Student: The target is a bacterial DUF3574 domain-containing protein: MQKQTLVQLFLPLRDNEGVPYPRQLFDELRAELTDVHGGVTAYLHAPAAGAWEDDDGAVQRDQVVLVEVMADHLDHAWWARYRGELEQRFGQEEILVRAFPVERV

The starting antibody Fv, numbered sequentially along each chain, is: VH: QVQLQESGPGLVKPSQTLSLTCSFSGFSLIESIYTSGWIRQPSGKGLEWLAHIRSKGDKAYNPSLKSRLTISKDTSKNQVSLKITSVTAADTAVYFCAHSLGYSNFFQYWGQGTLVTVSS VL: DIQMTQSTSSLSASVGDRVTITCRASQSIDNSLNWYQQKPGKAVKLLIYYASNLQSGVPSRFSGSGSGTDYTLTISSLQQEDFATYFCQQSNDKPLTFGQGTKLEIK

Computed backbone of the complex, before any changes:
Amino acid sequence: MQKQTLVQLFLPLRDNEGVPYPRQLFDELRAELTDVHGGVTAYLHAPAAGAWEDDDGAVQRDQVVLVEVMADHLDHAWWARYRGELEQRFGQEEILVRAFPVERV
Amino acid sequence: QVQLQESGPGLVKPSQTLSLTCSFSGFSLIESIYTSGWIRQPSGKGLEWLAHIRSKGDKAYNPSLKSRLTISKDTSKNQVSLKITSVTAADTAVYFCAHSLGYSNFFQYWGQGTLVTVSS
Amino acid sequence: DIQMTQSTSSLSASVGDRVTITCRASQSIDNSLNWYQQKPGKAVKLLIYYASNLQSGVPSRFSGSGSGTDYTLTISSLQQEDFATYFCQQSNDKPLTFGQGTKLEIK
């Protein structure tokens, strides 16, 4: 059994104008994270945990790309810098990055 | 603030090797993810991508010049360098170094450029 | 190689005008299209990345649009400091390639 940290990045699928980011951007991110941390898994995840309506009764959905990294330990300074770089590339004020311990069996 | 400064010879004779260096401030090539590259512009003409190097050492070259180009980095000096062998007058241009955060193929930061003239 | 074409090499307009600069790729580039501003004696400045995303610090009068092979840069109300040459660049495939530039002249 080996204890590791699972880091999750929640990235927008679409820019602030509603246009999907190119697949190339996500392939670049996967390559970057693979080069630093090894294996990386990316998921397209629709946040369908709850549908909501706008004022016109239309159902709004925000799609995210969930990227997961298994790391032997959490380098807080590295992830803070990387999150800041992602915020610039995605034009976002805040990108959610979270981490929790896991056991690899 | 990320800043880039090109350094080059100004004048190079035909058939010699042109060596260019890009020095970074406000950014460290150690423990960072980046793409750094070189673009040139002949007088009154458009921009031509020459090469780039990524933080893990991956390199890419413009195929039209590939046999003459060498890109390298020295992370301890915080520098990226380009060599162009066997220069001719066609290599006279302003040379820019450029940089992006991450593996993006567009360039967020550019130097002001350095003119290199190839003349006898 | 993906050829990038800016059909207009020079464009004249007055302060306050809406200006549109166009760029065409020789094949679809999946919105991997970036716009740069070049002024004499100054570093090249990234304006727009991935077709429509405004780079930090760039005035909101700049916008980008398009898809597939056809892309545009729009300046909604031209200012005196916008006198410059504008280049498109595709980042979909290597070699990375630029349009030949559109010089914007202010009357």

Tutor: Every structure and binding outcome here is predicted rather than measured.

Student: Which way does affinity move with VH I30→S?

Tutor: Upward, by prediction, so this becomes the parent. Neither side chain at this CDR-H1 position keeps contact with the target, suggesting an indirect effect. VH S32 gains a hydrogen bond to target W78, while VH K56 loses its salt bridge to target D35 and VH L101 eases off target E85.

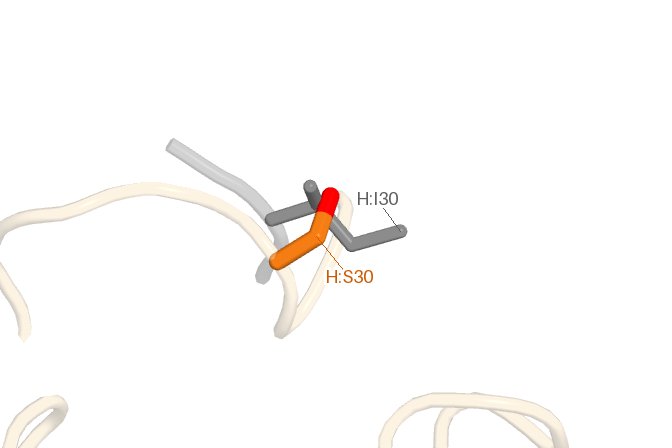
VH I30→S, old side chain gray and new orange, with no target residue (otherwise blue) near enough to draw. Only one of the repeated predictions is pictured each time, with dashes for its possible hydrogen bonds; the description keeps to bonds found in a majority of the models.

Student: Should I expect VH L101→R / VL N53→Q to boost binding?

Tutor: Yes, a boost is predicted, and both changes carry forward. In CDR-H3, leucine only grazes target E85, whereas arginine lies against it and forms a salt bridge. In CDR-L2, the longer glutamine hydrogen-bonds to target D15 and rests against Y21. Either change could be responsible.

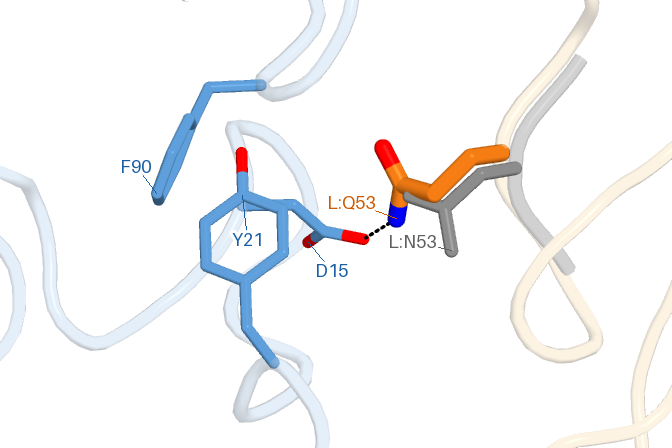
VL N53→Q with target D15, Y21 and F90.

Student: Is it true that VH G102→K / Y103→K leaves binding unaffected?

Tutor: No, predicted binding drops sharply. In the parent, VH G102 skims target E32 and R89, while VH Y103 covers target A31, E32 and D35, hydrogen-bonding to both acids. Lysines might seem suited to those acids, but the variant has no reliable pose, so the cause is uncertain.

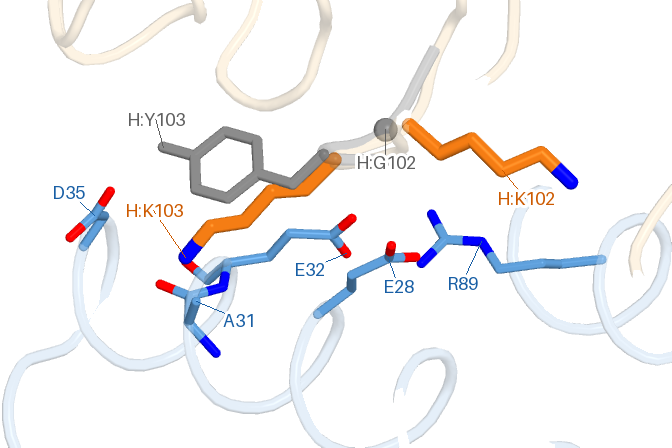
VH G102→K / Y103→K laid onto the parent's pose, with target A31, E32, D35 and R89.

Student: Does the VH R101→D / VL S32→A variant hold on as well as the parent?

Tutor: No, it is expected to hold less well. Aspartate gives up the salt bridge and brings a like charge toward target E85. Alanine, in CDR-L1, lacks the hydroxyl that bonds to target Q24. Hydrogen bonds to target W78 and the R89 backbone also disappear.

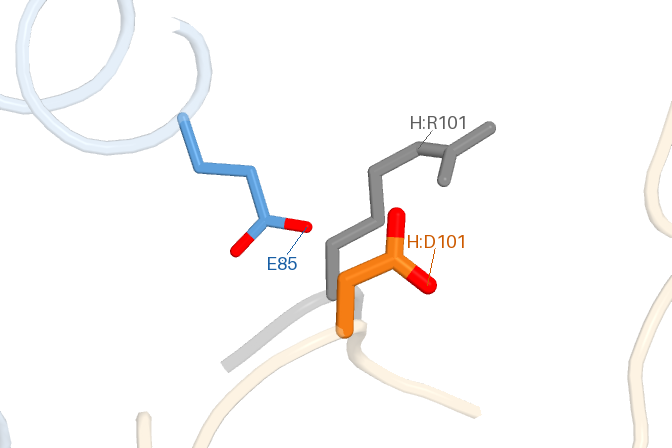
VH R101→D with target E85.

Student: Is VL S32→R / S91→L an improvement?

Tutor: No, a predicted regression. Arginine leans on target Q24 without serine's hydrogen bond, and leucine, in CDR-L3, loses a faint contact with that same residue. Although VL Q53 picks up target P22, small side chains may fit better around Q24.

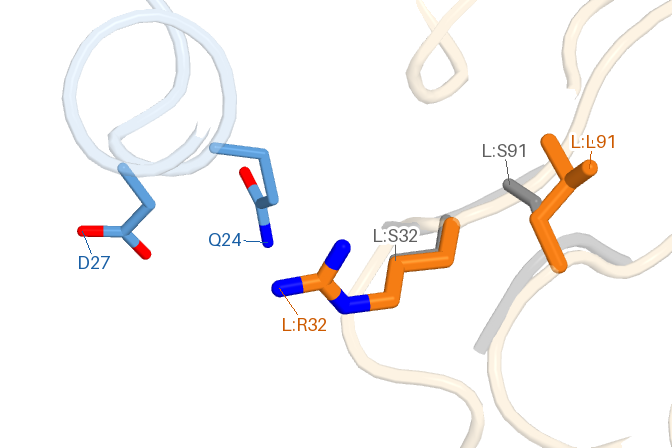
VL S32→R / S91→L with target Q24 and D27, the parent laid onto the variant's pose.

Student: Where does affinity go with VH S32→E / Y103→F?

Tutor: Downward, in the model. Glutamate loses the hydrogen bond to target W78 and sits near the likewise negative E85. Phenylalanine preserves the ring's packing but has no hydroxyl for target D35. Both could contribute.

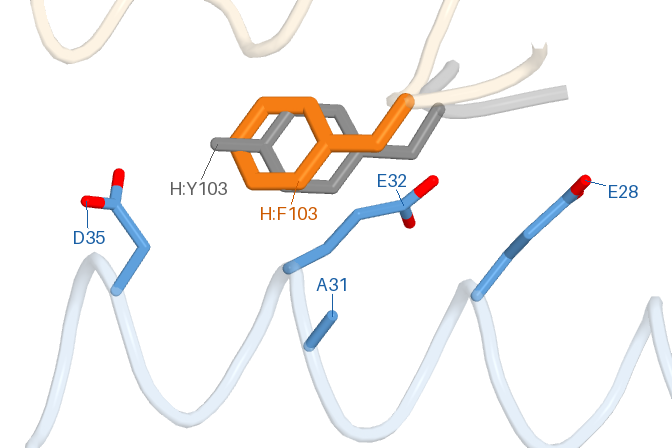
VH Y103→F with target E28, A31, E32 and D35.

Student: Should VH S32→Y / R101→D strengthen binding?

Tutor: No, expect a steep decline. The changes remove the side chains that bond to target W78 and E85, and no trustworthy pose shows what happens instead. Aspartate at VH 101 now features in two setbacks, which fits repulsion from E85 without proving it.

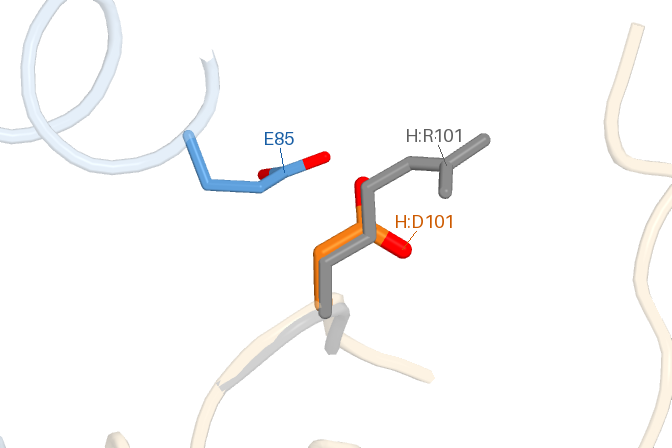
VH R101→D laid onto the parent's pose, with target E85.

Student: Would VH G102→L / VL Y50→F leave binding unaffected?

Tutor: Yes, predicted binding is essentially unaffected, and the parent stays. Leucine nestles among target E32, Y82, E85 and R89, where glycine offers little. In CDR-L2, phenylalanine still meets target P22 and L25 but cannot hydrogen-bond to E28. A gain and a loss may cancel.

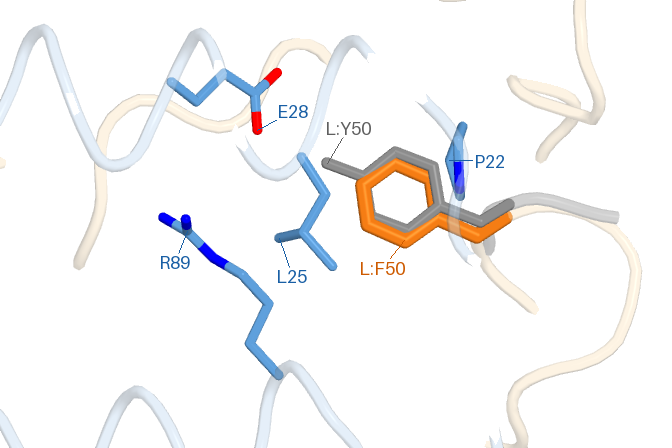
VL Y50→F with target P22, L25, E28 and R89.

Student: With VH I33→M / VL Q53→H, does the antibody hold on as well as before?

Tutor: No, its predicted hold is far weaker. Histidine keeps the contacts with target D15 and Y21. Methionine, in CDR-H1, still meets target E32, W78 and Y82 but loses V36. The pose shifts, and VH R101 loses its salt bridge. Perhaps branched isoleucine seats the loop better than flexible methionine.

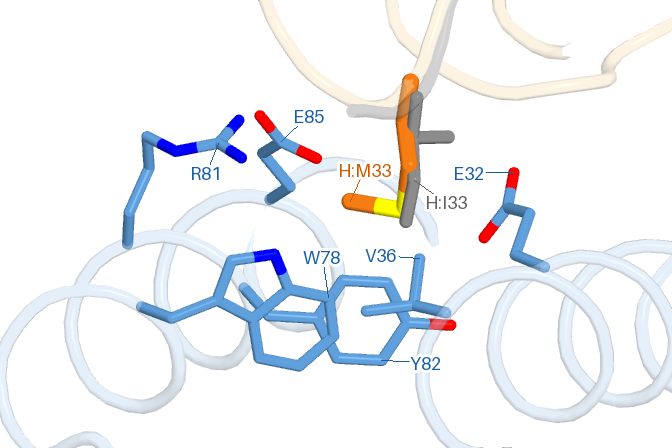
VH I33→M with target E32, V36, W78 and Y82.

Student: Does VH S32→W / VL N31→Y represent an improvement?

Tutor: Yes, a predicted improvement, making it the parent. Tryptophan trades serine's hydrogen bond for broad packing against W78, R81, Y82 and E85 on a target helix. In CDR-L1, asparagine only brushes a target loop, while tyrosine settles on its V19 and P20. Neighbouring VL D30 also gains contact with target P22 and the R23 backbone. Both rings plausibly help by covering exposed surface.

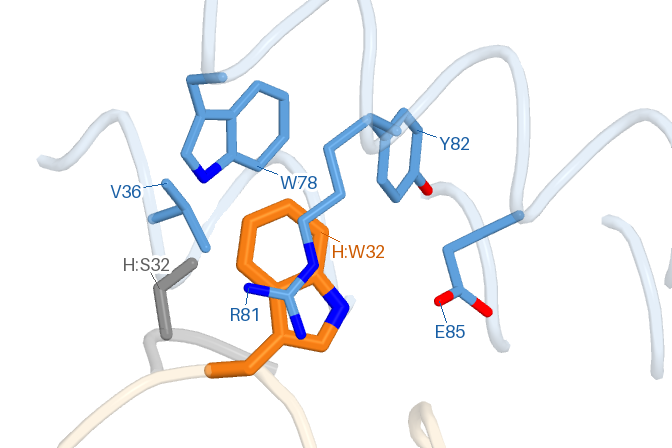
VH S32→W with target W78, R81, Y82 and E85.

Student: In which direction does VH Y103→H / S104→Y move affinity?

Tutor: Downward, as computed. Histidine retains the hydrogen bonds to target E32 and D35, but its packing moves from D35 to E28. The new tyrosine bonds to target R89, which serine hardly reaches. Target E28 exchanges VL Y50 for VH R54 and N105. With gains beside losses, the contacts don't readily explain the decline.

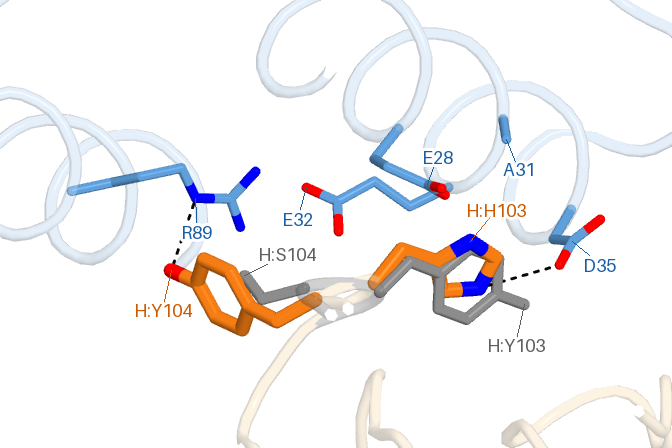
VH Y103→H / S104→Y with target E28, E32, D35 and R89.

Student: Can I expect a boost from VL Y31→S / Y50→R?

Tutor: No, expect a large decline. Serine abandons the packing on target V19 and P20. Arginine forms a salt bridge with target E28 but lets go of P22, and VL Y49 and Q53 each lose a hydrogen bond. The charge pair apparently cannot replace what the rings supply.

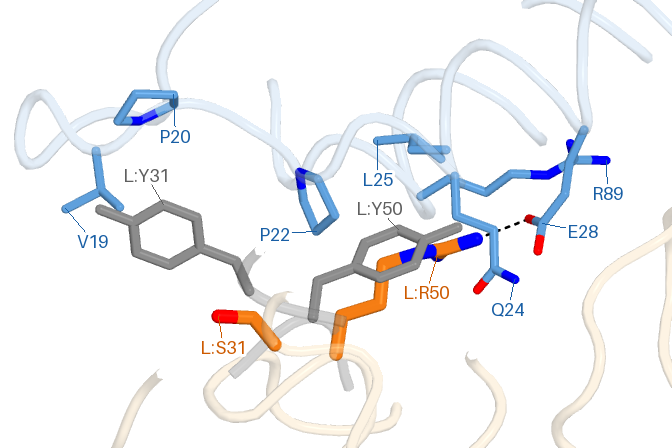
VL Y31→S / Y50→R with target V19, P20, P22, L25 and E28.

Student: Is it true that VH K56→Y makes no difference to binding?

Tutor: Yes, essentially none is predicted, so the parent keeps lysine. Both residues at this CDR-H2 position lie against target D35. Tyrosine also reaches V36, but that extra contact brings no evident benefit.

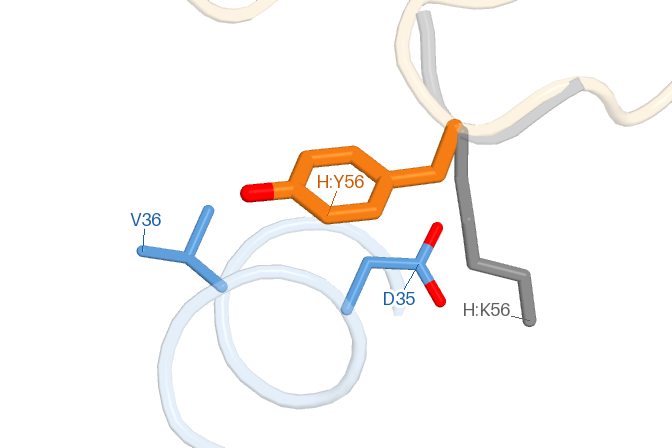
VH K56→Y with target D35 and V36.

Student: Does the VH Y103→K / VL Y31→F variant hold the target just as well?

Tutor: No, less well in the prediction. Lysine meets the same target residues as tyrosine and even forms a salt bridge with D35. Phenylalanine, however, slips off target V19 and P20, and VL D30 rearranges its contacts. The cost could lie in the missing VH ring, the missing VL hydroxyl, or both.

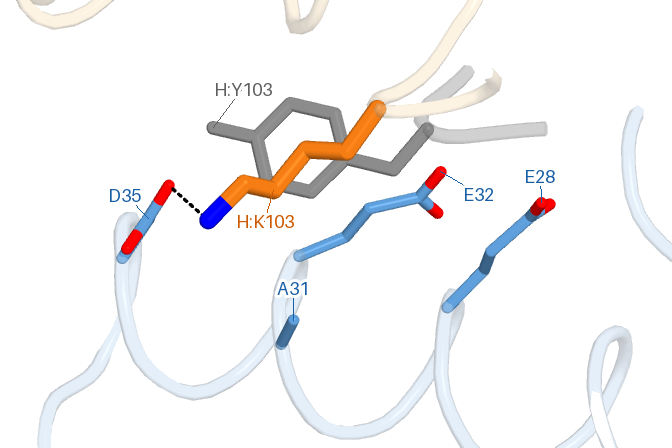
VH Y103→K with target E28, A31, E32 and D35.

Student: Does VH R101→Y / VL S91→A improve on the parent?

Tutor: No, predicted binding is neither better nor worse, and the parent stands. Alanine keeps the hydrogen bond to target Q24, which uses the antibody's backbone. Tyrosine scarcely reaches target E85, but it also removes a positive charge near target R81. The salt bridge therefore seems dispensable here.

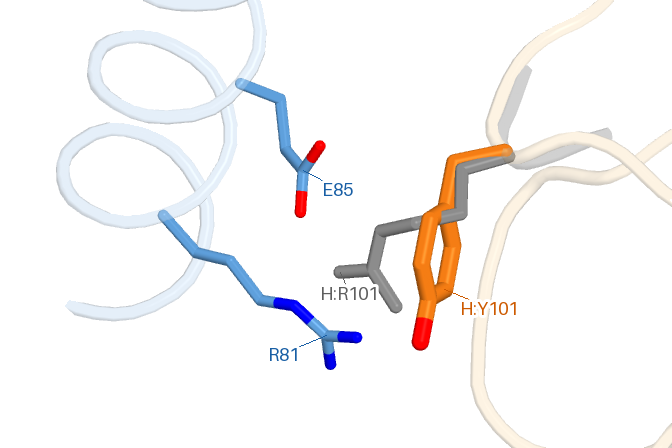
VH R101→Y with target R81 and E85.

Student: Which design ranks highest overall?

Tutor: The one carrying VH I30→S / S32→W / L101→R and VL N31→Y / N53→Q, predicted to bind far better than the start: VH: QVQLQESGPGLVKPSQTLSLTCSFSGFSLSEWIYTSGWIRQPSGKGLEWLAHIRSKGDKAYNPSLKSRLTISKDTSKNQVSLKITSVTAADTAVYFCAHSRGYSNFFQYWGQGTLVTVSS VL: DIQMTQSTSSLSASVGDRVTITCRASQSIDYSLNWYQQKPGKAVKLLIYYASQLQSGVPSRFSGSGSGTDYTLTISSLQQEDFATYFCQQSNDKPLTFGQGTKLEIK

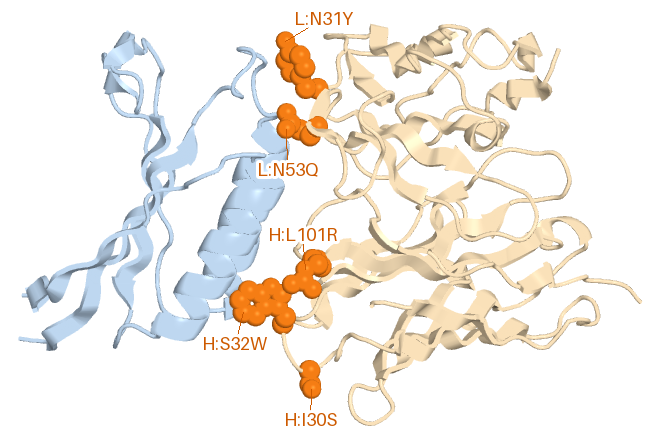
The whole complex, target pale blue and antibody pale orange, with side chains that differ from the start as orange spheres.

Student: What does this target want from a binder?

Tutor: On the target's helices, the predictions favor tryptophan at VH 32 and branched isoleucine at VH 33, around target W78, Y82 and V36. They also favor tyrosine at VH 103, offering target D35 both ring and hydroxyl. Around the target's loop, they favor tyrosine at VL 31, an aromatic ring at VL 50 and glutamine at VL 53, while VL Y49 holds target R89. Serine suits VH 30 and VL 32, a small residue suits VL 91, and VH 101 accepts arginine or tyrosine.

They disfavor acids at VH 32 or 101 near target E85, bulk around target Q24, and swapping interface rings for positive charges. Since most changes come in pairs, most of these preferences remain inferences.